# Mutating a helical minibinder against a STAS/SEC14 domain protein

The target was a STAS/SEC14 domain-containing protein from Sorangium, possibly a single domain of it. Its site was a largely hydrophobic surface of helices, strands and loops, with some polar side chains.

Target sequence: MTKPSMLFDTTEHVLIAVHGREPPSDEEWESYMQAAGSLPPTCTKTLVVTAGGGPNAKQRASINDYVSKTALTVAICTDALLVRQIGTALSWFNPRVKAFRGSDVVAALRYLEITGPEAAEVQHKVTKMRLEIEGRPSRAPR

Starting binder, 66 residues in three helices: SSASLFFEIFLYFFALEKEDSEEARELRREFLRIIREIRRGRRNPREVIRKLRSLLRKMRRIFDRN

Folding the sequences together gives this model.
């Protein structure tokens, strides 16, 4: 069975995208974009967690169009060093996008102002989706 | 708007991070030069935005060729 390249889920205020190492399939991306287009107006936060993968050229065009029409705040959890460096440098412009270490979902949720039961729900969903995409057992204690 | 520009730059830096070409290395150096200028505080914000848009156009040419 082929592992997915990307999964998504939602909570009341957060759209969650979890990527592996490869771009999403066209089917995965279309599903994600349809879900994003159907969200209530109160869902204005996006959490992206990635092992290094992200949208390909066609997919970037569609997400850029979506972001241009929607007032979003985005947190990105990644170990990509240059992406974190750009986040730090651009913070001077308050860009409504911020990068965090791949493991630091808690800090990302704090930035998105997501707390309490919803934060726990998001953390649970991220863990579940990461496991399905990466196949990593819980080998390290928390 | 400027917010859309910053999001797009984040998107393209994922592609840039993974690319080992000479073109990618030059774009990384160009970005670092822009960042140094921001940190020095010697640039007006409009000029910095113009340079970031120019950088984005170059990244699009490399990564959106299909």

All structures and binding outcomes were computed, not measured. Each mutant was built on the running best and compared with it. Mutations always refer to the binder.

## 1. F10L/F63V

Phe10 in helix 1 lay against target Ile76, Val83, Ile86, Gly87 and Val97, while Phe63 in helix 3 made a backbone hydrogen bond to target Arg60. Predicted engagement remained steady, and the start was retained. Leu10 kept most of these neighbours, suggesting that the pocket did not require a ring; Val63 only grazed Arg60.

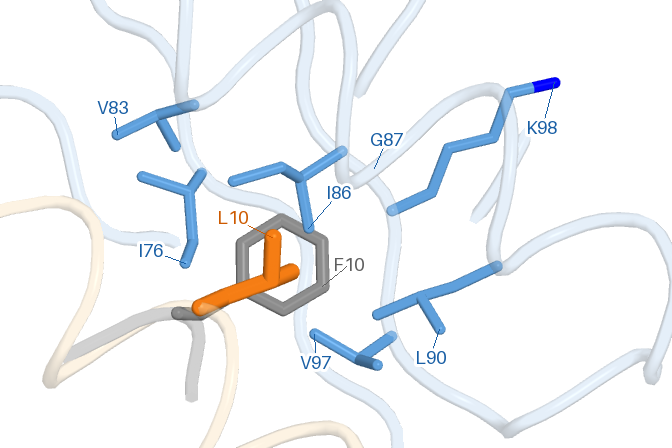
F10L (old side chain gray, new orange) among target Ile76, Ile86 and Val97 (blue). Throughout, dashed lines are the polar contacts of just the one model drawn; the text counts only contacts that most of the models share.

## 2. F10V/A15W/F31L/I38M

Phe10 occupied that pocket, and Ala15 grazed target Arg60. In helix 2, Phe31 and Ile38 touched target Ile86 and Trp92, respectively. The computed verdict was a loss. No reliable complex emerged, so contacts could not identify the cause.

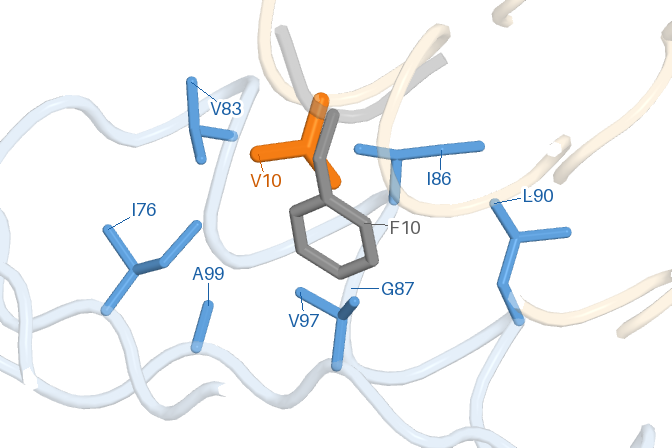
F10V beside target Ile76, Val83 and Val97.

## 3. P45K/F63V

Pro45 in helix 3 scarcely reached target Phe93, and Phe63 bonded through its backbone to target Arg60. Binding was predicted to be stronger than in the running best, and both mutations were carried forward. Lys45 lay against target Trp92 and Phe93 and hydrogen-bonded to the Trp92 backbone. Lysine's long chain plausibly suited this aromatic patch, although its effect was not separated from that of Val63.

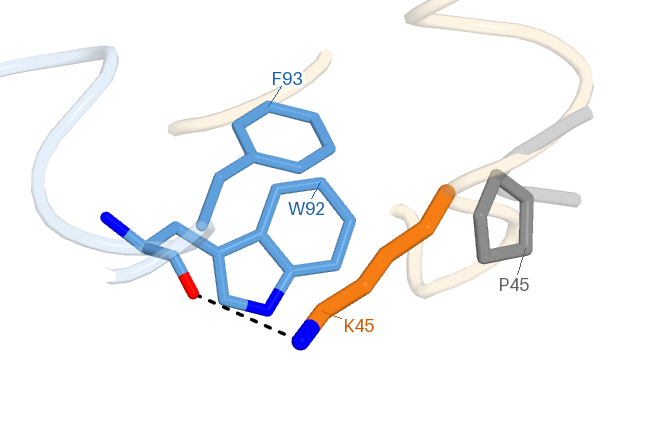
P45K beside target Trp92 and Phe93.

## 4. F7N/E8R/R42H/I49V

In helix 1, Phe7 touched target Ile63, Val67 and Val74, and Glu8 hydrogen-bonded to target Asn64. Loop residue Arg42 grazed target Trp92, and Ile49 in helix 3 met target Phe93. This mutant was predicted to bind far worse and could not be placed reliably. Putting polar asparagine against a hydrophobic patch was one possible cause.

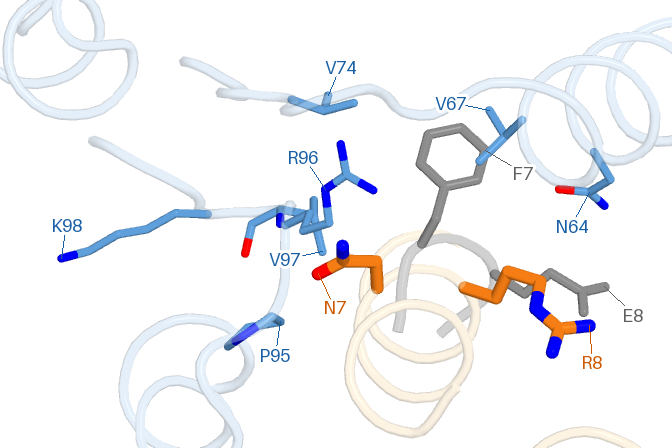
F7N/E8R overlaid on the earlier pose, near target Asn64, Val67 and Val74.

## 5. F13V

Phe13 in helix 1 rested on target Leu82 and Ile86. Predicted engagement intensified greatly, and the mutation was kept. Val13 touched target Leu82 and Val83, and binder Glu17 gained packing against target Leu81. The smaller side chain may have let the helices fit together more comfortably.

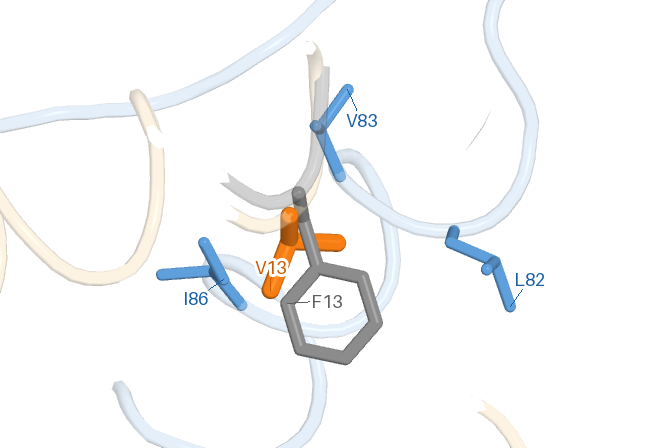
F13V beside target Leu82, Val83 and Ile86.

## 6. F10L/E17V

Phe10 filled its pocket, while Glu17, further along helix 1, touched target Ala80, Leu81 and Leu82 and hydrogen-bonded to both leucines' backbones. The computed verdict was a large loss. Val17 reached only Leu82, and Leu10 lost target Ile76, Val83 and Ala99 while gaining Gly87 and Leu90. Because mutant 1 tolerated F10L, the short, branched valine was the likelier cause.

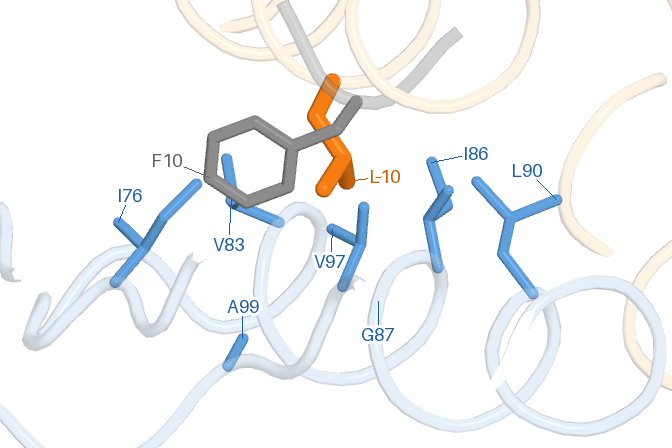
F10L among target Ile76, Ile86 and Leu90.

## 7. F6H

Phe6 in helix 1 contacted target Leu90, Phe93 and Pro95. Modelled binding was weaker than in the running best. His6 gained a hydrogen bond to the backbone of target Asn94 but lost Pro95. A more polar ring probably suited these hydrophobic neighbours less well.

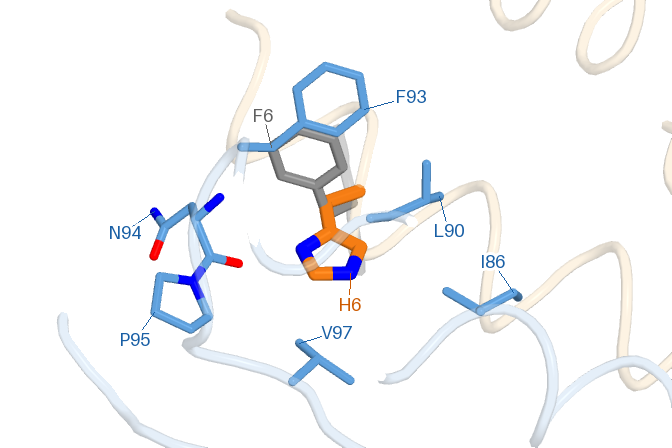
F6H near target Leu90, Phe93, Asn94 and Pro95.

## 8. F10L/R43T

Phe10 sat in its pocket, and loop residue Arg43 grazed target Trp92. This mutant was predicted to bind about equally well and was not adopted. Leu10 kept its pocket contacts except target Ala99, and Thr43 stayed peripheral, again suggesting that leucine could replace the ring.

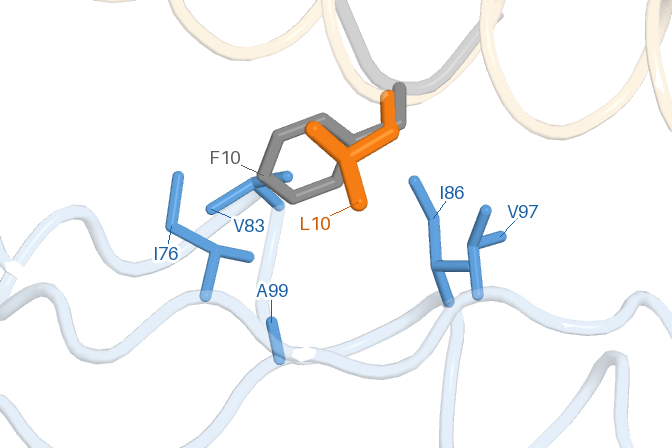
F10L beside target Ile76, Val83 and Ala99.

## 9. A15W

Ala15 in helix 1 made only marginal contact with target Arg60. Predicted engagement faded. Trp15 touched target Gly54 and Arg60 and hydrogen-bonded to the Pro55 backbone, while binder Glu17 lost packing against target Leu81. The contacts did not clearly explain the decline, though the bulky ring may have disturbed the fit.

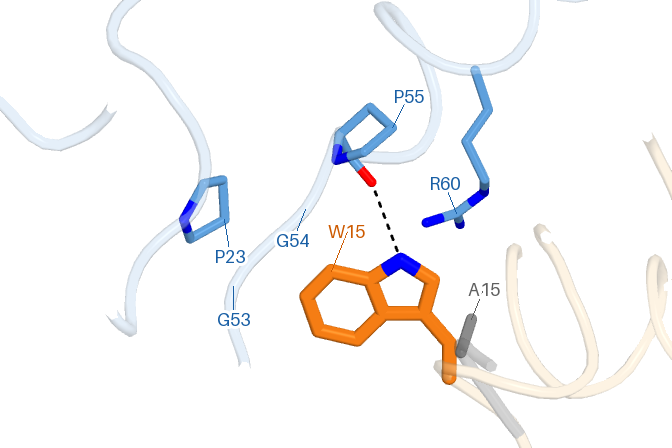
A15W near target Gly54, Pro55 and Arg60.

## 10. F6L/F7D/E17L/R42M

Phe6 and Phe7 covered hydrophobic patches, Glu17 bonded to the backbone of target Leu81 and Leu82, and Arg42 grazed target Trp92. The computed verdict was a large loss, with no dependable binding geometry. Burying a charge at position 7 could have been costly, but no mutation was isolated.

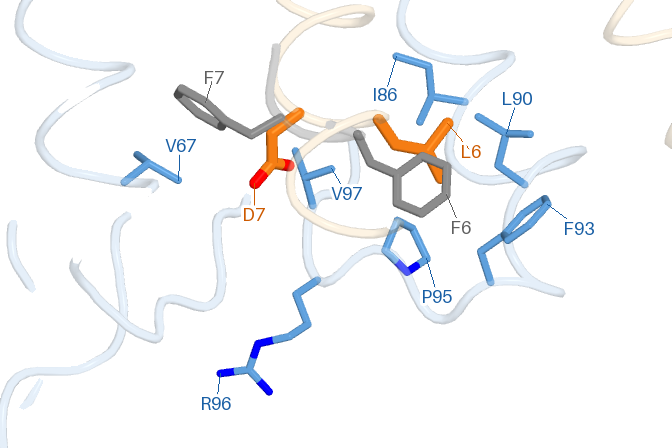
F7D/F6L overlaid on the earlier pose, near target Val67, Leu90 and Phe93.

## 11. A3V/E8V/L32M/I35F

In helix 1, Ala3 grazed target Pro95 and Glu8 bonded to target Asn64. In helix 2, Leu32 and Ile35 touched target Leu82 and Ala89, respectively. Modelled binding was far weaker than in the running best. Val3 reached target Leu72 and Phe35 added target Leu90, but Val8 lost the hydrogen bond and Met32 left Leu82. Contacts of binder Phe6, Phe10 and Leu11 also changed, suggesting an unfavorable shift of helix 1.

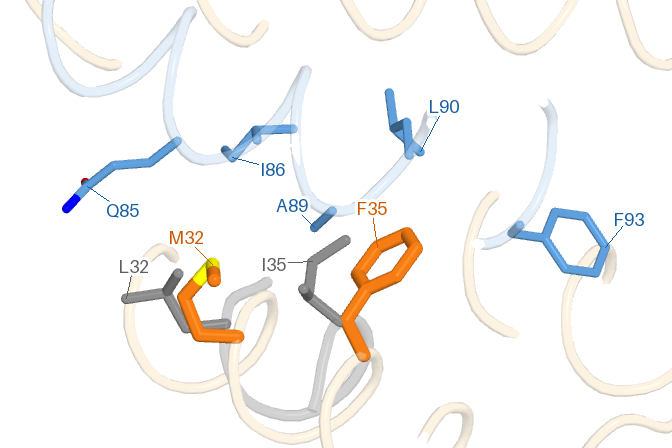
I35F/L32M near target Gln85, Ala89 and Leu90, with the old binder overlaid on the new pose.

## 12. A15L/E17P/I38R/D64K

Ala15 and Ile38 had little target contact, Glu17 bonded to the target backbone, and Asp64 in helix 3 formed a salt bridge with target Arg60. This mutant was predicted to bind far worse, and its placement was uncertain. Proline may have distorted helix 1, and Lys64 may have repelled Arg60.

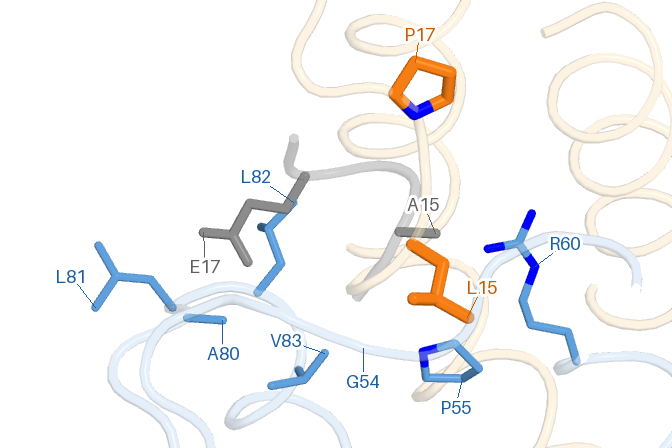
E17P/A15L overlaid on the earlier pose, near target Arg60, Leu81 and Leu82.

## 13. E8I

Glu8 both touched and hydrogen-bonded to target Asn64. Predicted engagement weakened. Ile8 still touched Asn64, but its nonpolar side chain could not bond to the amide, which probably accounted for the loss.

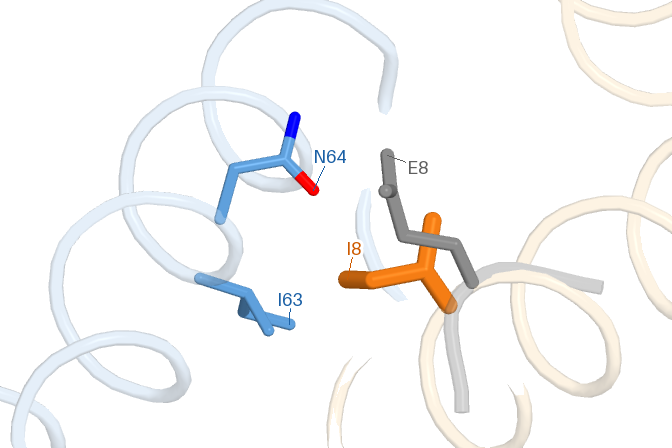
E8I beside target Ile63 and Asn64.

## 14. I35L

Ile35 in helix 2 rested on target Ala89. The computed verdict was neutral, and the running best was unchanged. Leu35 kept Ala89 and added target Gln85, suggesting that either aliphatic shape fitted.

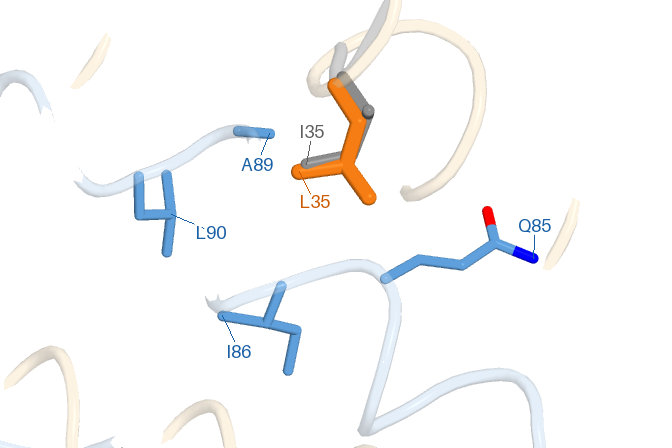
I35L beside target Gln85 and Ala89.

## 15. F10L/L11M/F14Y/F31V

In helix 1, Phe10 filled its pocket, Leu11 touched target Pro55 and Arg60, and Phe14 met target Thr50, Gly52, Gly53, Ala80 and Val83. Phe31 in helix 2 covered target Leu82 and Ile86. Binding was predicted to be stronger than in the running best, and all four mutations were kept.

Tyr14 preserved the ring's contacts and added hydrogen bonds to target Thr50 and the Gly52 and Gly53 backbones. Met11 touched target Arg60 and Ile63, Leu10 stayed in the pocket, and Val31 kept both neighbours. The tyrosine hydroxyl plausibly helped by satisfying polar groups beside the ring, but F14Y was not tested alone.

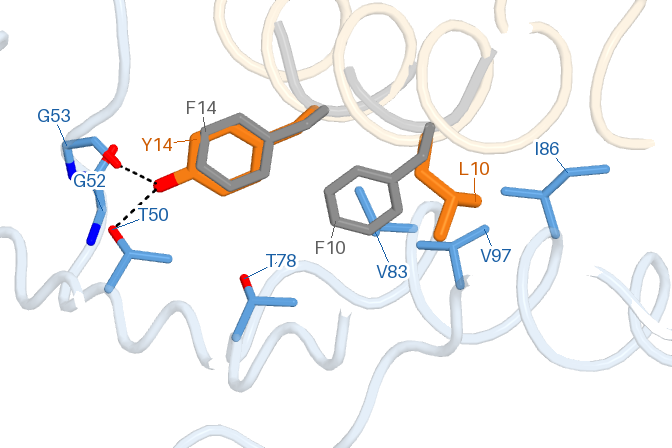
F14Y/F10L near target Thr50, Gly52, Gly53 and Ile86.

## 16. S1N

Ser1, at the binder's N-terminus, had no consistent target contact. This mutant was predicted to bind about the same and was not kept. Asn1 only grazed target Ser68, which binder Ser4 no longer touched, suggesting that this edge mattered little.

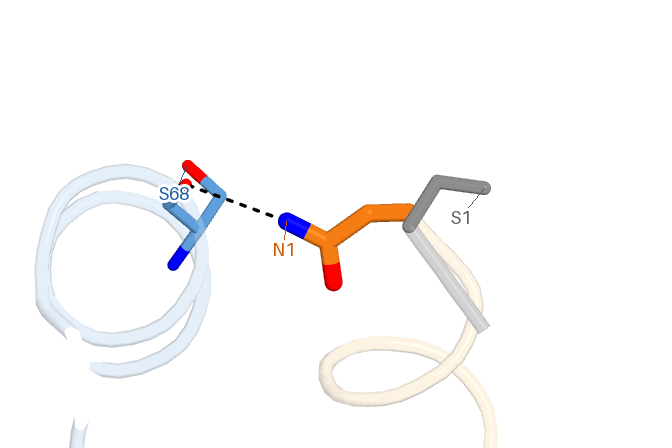
S1N near target Ser68.

## 17. E17M

Glu17 touched target Ala80 and Leu82 and hydrogen-bonded to the Leu82 backbone. Predicted engagement remained steady, and glutamate was retained. Met17 kept both neighbours without the hydrogen bond, so reach may have mattered more than charge.

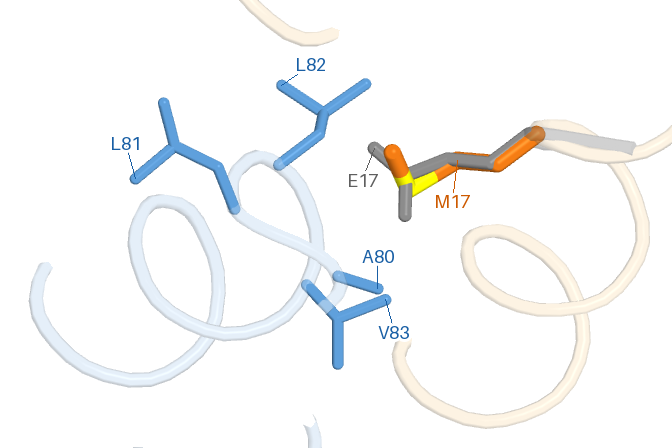
E17M beside target Ala80 and Leu82.

## The best design and what the target favored

Mutant 15 was the overall best, carrying F10L/L11M/F13V/F14Y/F31V/P45K/F63V. It was predicted to bind far better than the start, with a confidently modelled interface.

Final sequence: SSASLFFEILMYVYALEKEDSEEARELRREVLRIIREIRRGRRNKREVIRKLRSLLRKMRRIVDRN

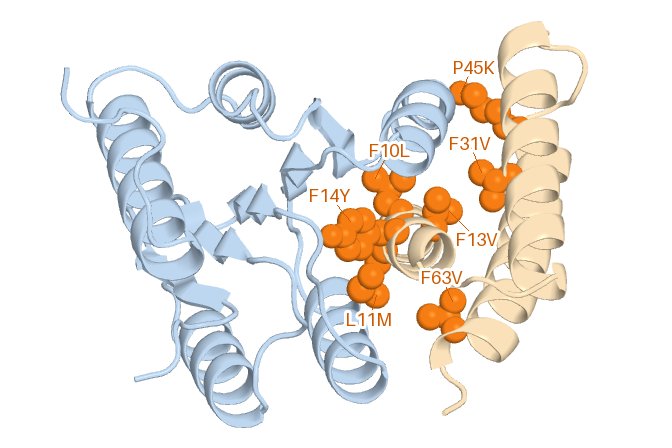
The final complex, with the target pale blue, the binder pale orange and mutated side chains as orange spheres.

The predictions favored a hydrophobic face on binder helix 1: phenylalanine at 6 and 7, leucine or phenylalanine at 10, and a small valine at 13, the clearest single gain. Around it, they favored a hydrogen-bonding Glu8 and a long side chain, glutamate or methionine, at 17. Tyr14 beside target Thr50 and Lys45 against target Trp92 and Phe93 each belonged to a favorable combination. Aliphatic residues at binder positions 31 and 35 covered the target's Leu82–Ala89 stretch, and binder Asp64 paired with target Arg60.

The predictions disfavored histidine at binder position 6, isoleucine at 8 and tryptophan at 15, even where new contacts formed. Polar residues at 7, valine or proline at 17 and charge reversal at 64 also appeared worth avoiding, although that evidence came only from combined mutations.